Side-chain swaps in a minibinder against glutathione-dependent peroxiredoxin

The target is glutathione-dependent peroxiredoxin from Pseudomonadota.

Target sequence: MSISKGDRLPDATLAGMGTDGPEAVDLGQRLKGRKVVIFAVPGAYTPTCHSAHVPSFIRTKADFDAKGVDEVICLSVNDPFVMQSWGEATGASAAGITMLGDPEAGFTKAIGMDFSAPPAGLIDRSRRYAMLVEDGAVTLLHAEENPGACEVSAGEALLAAI

Starting binder sequence: GREEEERLVEELTEENMKKFLYVEDNVISKEEFYKIIMEVFRDFSKLAKEIEDPEVFILLEYRFAEVMAKFDKFDYEEHVANR

Here is the predicted structure of the unmutated complex.
């Protein structure tokens, strides 16, 4: 069953990078009582994710903050080591974007946002989307219909809907 | 075929580079700046749906990245402040 506007996100454990290595991140606890933007990408370092999608959220980060967004999370089916390196490479971490992995695709599959493109080397990856989550409930969901497209899920597009 | 799809990608890239040149040559509101960026995203997304050749799809992604690199390097706040 795919997640929809109005649904609550399931509980999940995501992977982040702490000072002393990988850390489990309790998504439910992270979302409690907060306004959080989550955007997800098919993979760290892939061309559209790296050069368009993440930069769109870097450009708009301050505007999201001004609208009361407590956190902007970039999510990918990657390990936390890749996500940390990628956050540094894009400047996303310096901009205050939280880089998290879903390394087993557990959360991604639970919300029905998984896809595969074997010729591109992408197996059990996340579709491209952006969502606004308020106290654990999805209040905006902008999902790309074409896995290679980045339009409705860009930072500017989500910002305009808030 | 491939040659026609490649031409479409290169033409779209040139058209969208002109959008960046417009931003660089003018003083526009932040709202209009974001709208222009979204036009670039929309244009590349629309063509992506029409590309059948996998090699051309890869080219499209790299051309999209090239256009967006211009916008990413552009310091909007400094530009407006200096005009």
């Amino acid at each position: 069953m795919s997640i929809s506007k109005g649904d609550r996100l399931p509980d999940a454990t995501l992977a982040g990078m702490g000072t002393d290595g990988p850390e489990a991140v309790d998504l439910g606890q992270r979302l409690k009582g907060r306004k959080v933007v989550i955007f997800a990408v098919p993979g760290a370092y892939t061309p559209t994710c790296h050069s368009a999608h993440v930069p769109s959220f870097i450009r708009t980060k301050a505007d999201f903050d001004a609208k009361g967004v407590d956190e902007v999370i970039c999510l990918s089916v990657n390990d936390p080591f890749v996500m940390q390196s990628w956050g540094e490479a894009t400047g996303a971490s310096a901009a205050g974007i939280t880089m998290l992995g879903d390394p087993e695709a557990g959360f991604t599959k639970a919300i029905g946002m998984d896809f595969s493109a074997p010729p591109a080397g992408l197996i059990d990856r996340s579709r491209r989307y952006a969502m606004l989550v308020e106290d654990g409930a999805v209040t905006l969901l902008h999902a790309e219909e074409n896995p290679g497209a980045c339009e409705v899920s860009a930072g500017e597009a989500l910002l305009a809907a808030i | 075929g491939r040659e026609e799809e490649e031409r479409l990608v290169e033409e779209l890239t040139e058209e969208n580079m002109k959008k960046f040149l417009y931003v660089e040559d003018n003083v526009i509101s932040k709202e209009e700046f974001y709208k222009i960026i979204m036009e670039v995203f929309r244009d590349f997304s629309k063509l992506a749906k029409e590309i059948e050749d996998p090699e051309v799809f890869i080219l499209l992604e790299y051309r999209f990245a090239e256009v967006m690199a211009k916008f990413d390097k552009f310091d909007y706040e400094e530009h407006v402040a200096n005009r």

All structures and outcomes described here are computed predictions that have not been checked by measurement.

The first candidate, p.Tyr34Phe in binder helix 2, is predicted to bind worse than the starting design, which remains the current lead. Binder Tyr34 hydrogen-bonds to target Asp63 and the backbone of Arg59, and rests against Thr60, Asp63, Glu156 and Leu159. Phenylalanine keeps the ring without the hydroxyl, which may leave a purely nonpolar group in a largely polar patch. The variant cannot be placed reliably on the target, so this explanation is tentative.

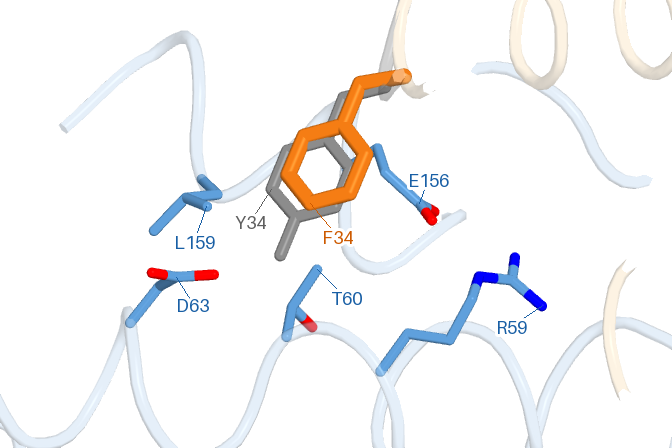
The p.Tyr34Phe swap, with the old side chain in gray, the new one in orange, and target Arg59, Thr60, Asp63, Glu156 and Leu159 in blue. Each close-up shows one of several predicted models, with close polar atoms joined by dashes; the text follows the consensus of the predictions, so the two can differ.

With p.Lys49Asn, further along helix 2, predicted affinity increases sharply. The binder's lysine only leans against target Asn146, whereas the asparagine forms a hydrogen bond with it. A short, neutral amide can both donate and accept such bonds, and probably suits the target's amide better than a long, charged chain does. Although binder Phe41 loses touch with target Ser56, this candidate becomes the current lead.

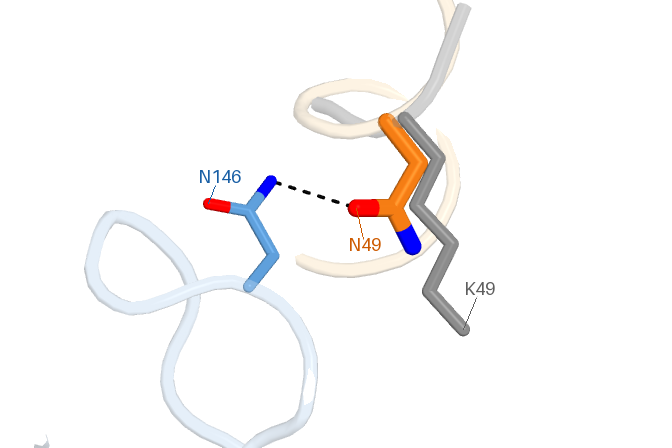
The p.Lys49Asn swap beside target Asn146.

In helix 3, p.Ala69Asp is predicted to strengthen binding. The binder's alanine has no lasting contact with the target, but the aspartate reaches target Ser51 and hydrogen-bonds to it, a likely source of the gain. Elsewhere, binder Phe41 regains target Ser56, while binder Met38 and Glu61 lose their packing against target Ala157 and Pro47, respectively. The swap joins Asn49 in the current lead.

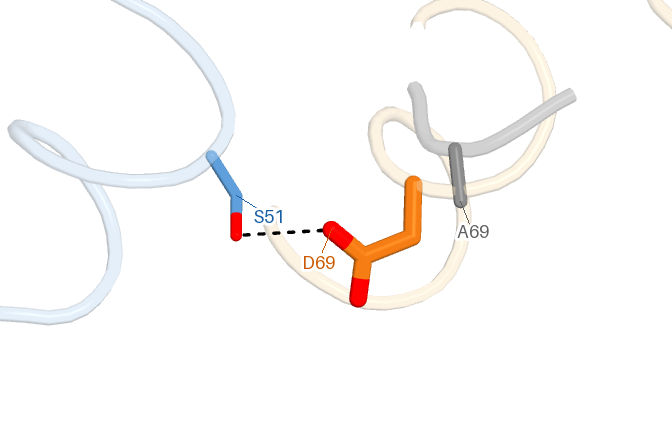
The p.Ala69Asp swap beside target Ser51.

The helix 2 swap p.Phe33Tyr leaves predicted affinity essentially unchanged. Either ring only grazes target Arg59, and the added hydroxyl finds no partner on the target. The current lead keeps Phe33.

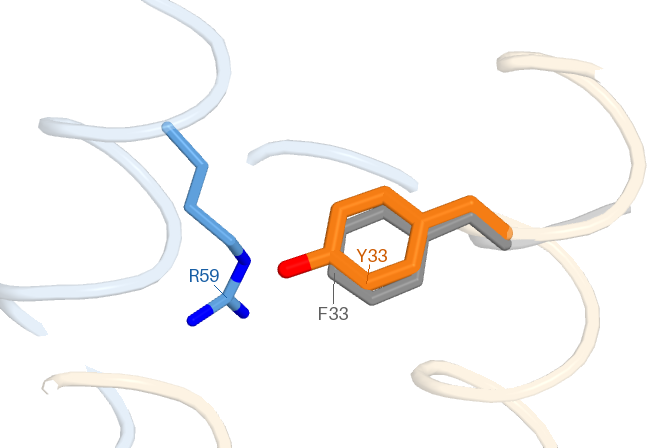
The p.Phe33Tyr swap with target Arg59.

The candidate carrying p.Phe64Val in helix 3 is predicted to bind much worse and is set aside. Binder Phe64 lies against target Thr48 and Ala52, which the smaller valine scarcely reaches. The hydrogen bonds from binder Glu61 to target Thr48 and from binder Asp69 to target Ser51 also disappear, although binder Ser45 gains one to target Glu151. The ring thus appears both to fill space and to support the polar contacts around it.

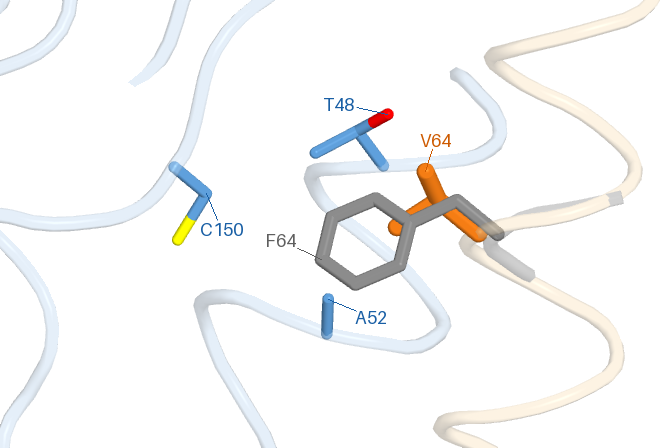
The p.Phe64Val swap with target Thr48, Ala52 and Cys150.

In helix 2, p.Phe41Lys is computed to be strongly unfavorable, and the current lead stands. Binder Phe41 sits among target Ala52, Ser56, Cys150, Glu151 and Ala154. The lysine variant has no dependable bound arrangement, so its contacts are unknown. Plausibly, a flexible, charged chain cannot replace a flat ring against the alanines and cysteine, even with a glutamate nearby.

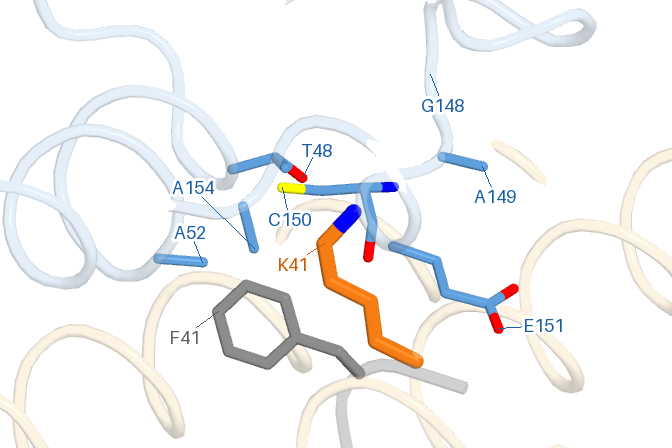
The p.Phe41Lys variant laid onto the earlier design's pose, with target Thr48, Ala52, Gly148, Ala149, Cys150, Glu151 and Ala154.

Predicted affinity decreases steeply with p.Asn49Leu in helix 2. Leucine is close to asparagine in size and still touches target Asn146, but its side chain cannot hydrogen-bond. The bond between binder Asp69 and target Ser51 is lost too. Since lysine and leucine both merely touch Asn146 and both fare far worse than asparagine, the amide's hydrogen bond seems to be what counts. The current lead retains Asn49.

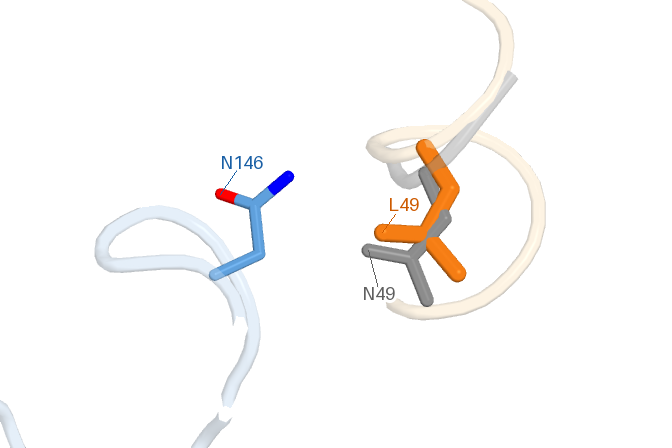
The p.Asn49Leu swap beside target Asn146.

The helix 3 swap p.Ala65Ser is predicted to weaken binding greatly and is not kept. Binder Ala65 lightly brushes target Pro47 and Ser51. Serine adds a hydrogen bond to the Pro47 backbone, while binder Phe41 loses contact with target Glu151 and binder Met38 picks up target Ala157. These contacts do not readily explain so large a loss. One possibility is that the hydroxyl crowds a close approach between the proteins.

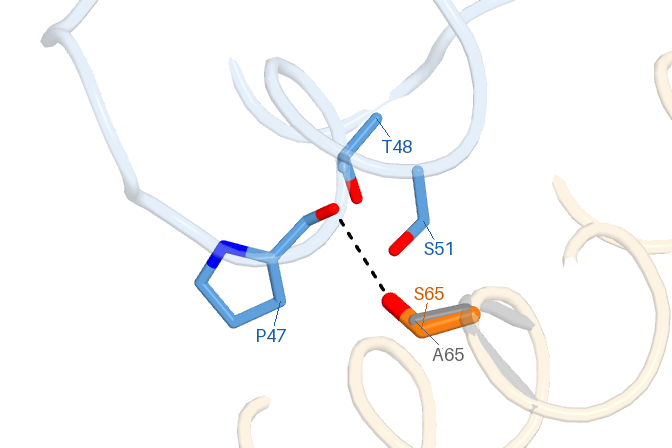
The p.Ala65Ser swap with target Pro47, Thr48 and Ser51.

The candidate with p.Asp72Asn, also in helix 3, is predicted to bind better. Binder Asp72 rests on target Pro55 and forms a salt bridge with target Arg59. Asparagine keeps the proline contact, holds Arg59 through a hydrogen bond instead, and also bonds to the backbone of target Ser51. Unlike a carboxylate, the amide can donate hydrogen bonds, and the added backbone link apparently outweighs the lost charge pairing. Asn72 is carried into the current lead alongside Asn49 and Asp69.

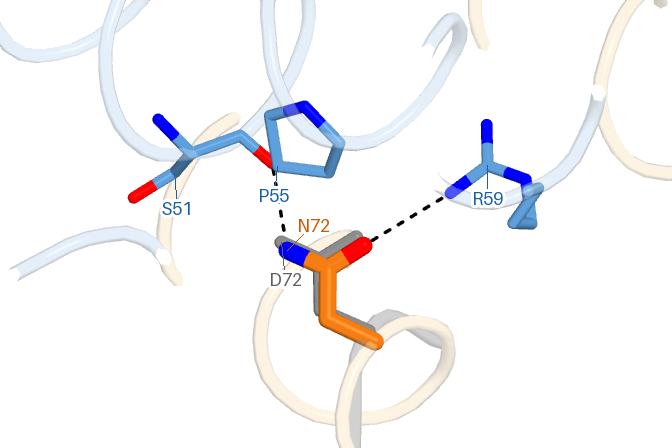
The p.Asp72Asn swap with target Ser51, Pro55 and Arg59.

On the same helix, p.Glu61Asp is computed to be unfavorable. Both acids touch target Pro47 and hydrogen-bond to target Thr48. The variant even gains hydrogen bonds from binder Ser45 to the backbone of target Cys150 and from the backbone of binder Ala48 to target Asn146. The contacts therefore do not account for the decline, though the shorter chain may reach Thr48 less comfortably. Glu61 stays in the current lead.

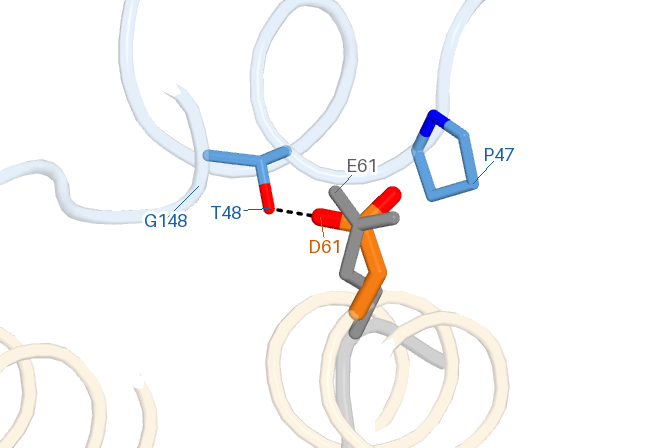
The p.Glu61Asp swap with target Pro47, Thr48 and Gly148.

With p.Tyr34Gln in helix 2, the candidate is predicted to bind about as well as the current lead, which is retained. Glutamine makes no persistent target contact, giving up the tyrosine's hydrogen bonds to target Arg59 and Asp63 and its packing against Thr60 and Glu156. The salt bridge from binder Lys30 to target Asp63 also goes. New contacts may compensate, as binder Ala48 and Phe57 engage target Asn146 and binder Ala65 settles against target Pro47. Taken with the phenylalanine result, this suggests that the tyrosine's bonds are dispensable, but that the position prefers some polar character.

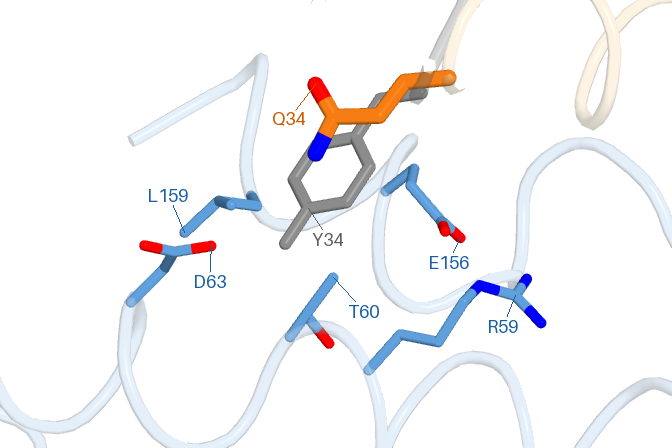
The p.Tyr34Gln swap with target Arg59, Thr60, Asp63, Glu156 and Leu159.

Predicted affinity decreases markedly with p.Glu61Trp in helix 3, and the swap is dropped. Tryptophan keeps the contact with target Pro47 and extends to target Ala120, Leu122 and Gly148, but forfeits the hydrogen bond to Thr48. Across the interface, binder Lys30 and Tyr34 lose their polar links to target Asp63. The bulky ring probably shifts the binder, and the extra surface it covers does not appear to repay those losses.

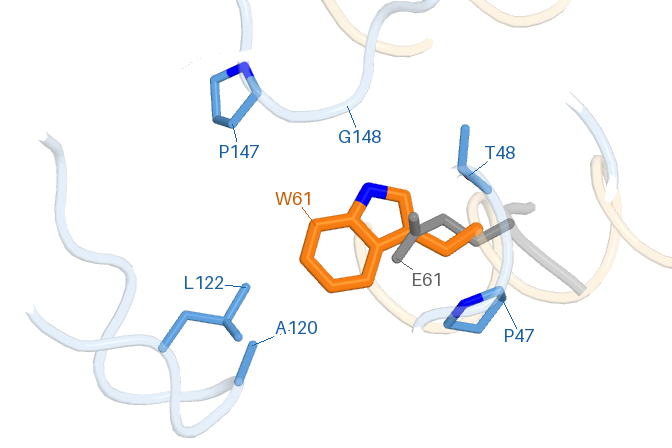
The p.Glu61Trp swap with target Pro47, Thr48, Ala120, Leu122, Pro147 and Gly148.

The helix 2 swap p.Phe41Trp is predicted to weaken binding severely. Tryptophan touches all the target residues that phenylalanine does and adds target His53, so lost contacts are not the explanation. The larger ring may fit only with strain. Together with the lysine result, this points to a site selective for both size and nonpolar character, and the current lead keeps Phe41.

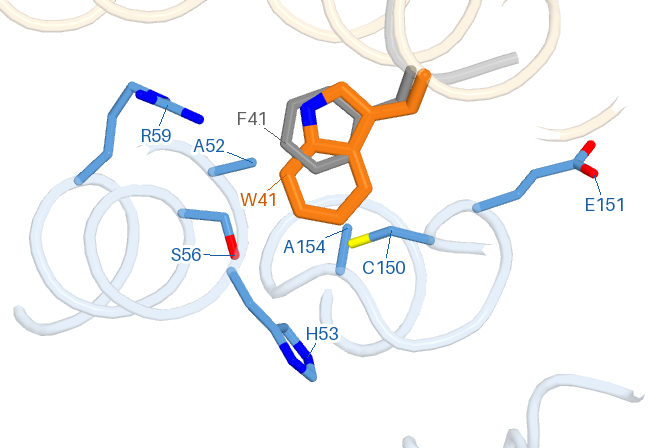
The p.Phe41Trp swap with target Ala52, His53, Ser56, Arg59, Cys150, Glu151 and Ala154.

In helix 3, p.Ala65Gly is computed to be highly unfavorable and is not adopted. The binder's alanine makes only glancing contact with target Pro47 and Ser51, yet with glycine the modelled complex becomes too uncertain to interpret. Glycine removes the methyl group and tends to destabilize helices. Because serine also favors helices less than alanine does, both results may reflect a need for a small residue that keeps this helix firm.

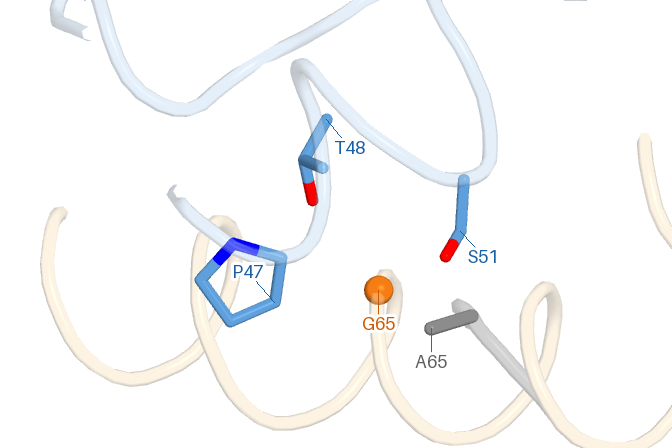
The p.Ala65Gly swap with target Pro47, Thr48 and Ser51.

The helix 1 swap p.Leu21Glu is computed to be roughly neutral. Neither side chain has a sustained contact with the target, which is consistent with the added charge making little difference. The current lead is unchanged.

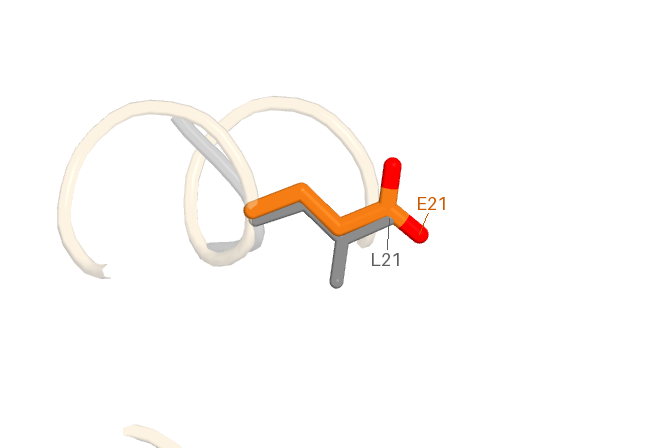
The p.Leu21Glu swap, with no target residue near enough to be drawn.

The best design overall is p.Lys49Asn/p.Ala69Asp/p.Asp72Asn. It is predicted to bind far better than the starting design, and its interface is modelled with confidence.

Final binder sequence: GREEEERLVEELTEENMKKFLYVEDNVISKEEFYKIIMEVFRDFSKLANEIEDPEVFILLEYRFAEVMDKFNKFDYEEHVANR

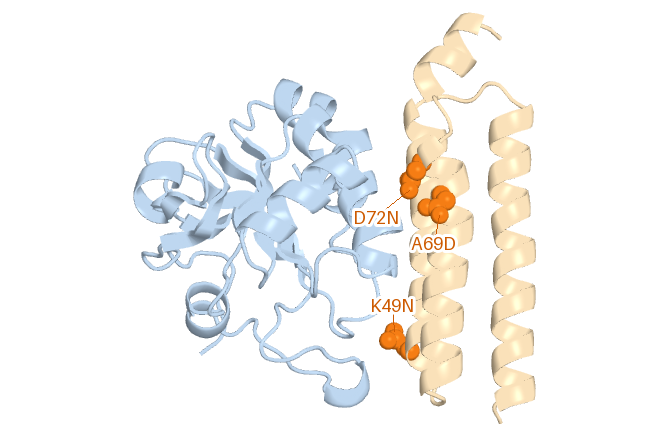
The whole final complex, with the target in pale blue, the binder in pale orange and the side chains that differ from the start as orange spheres.

Against this target, the predictions favor an interface built from binder helices 2 and 3, with a closely fitted nonpolar center. Phenylalanine is preferred at binder position 41, against target Ala52, Cys150 and Ala154, and at position 64, against target Thr48 and Ala52. Alanine is preferred at position 65 despite its light contact. Around this center, the predictions favor hydrogen-bonding side chains of suitable length: binder Asn49 for target Asn146, binder Glu61 for target Thr48, binder Asp69 for target Ser51, and binder Asn72 for target Arg59 and the Ser51 backbone.

Binder position 34 accepts tyrosine or glutamine but disfavors phenylalanine, while positions 21 and 33 tolerate the swaps tried. The predictions argue against lysine or tryptophan at 41, valine at 64, serine or glycine at 65, lysine or leucine at 49, and aspartate or tryptophan at 61. Several of these add contacts and still lower predicted affinity, so a side chain's fit and chemistry appear to matter more than how much of the target it touches.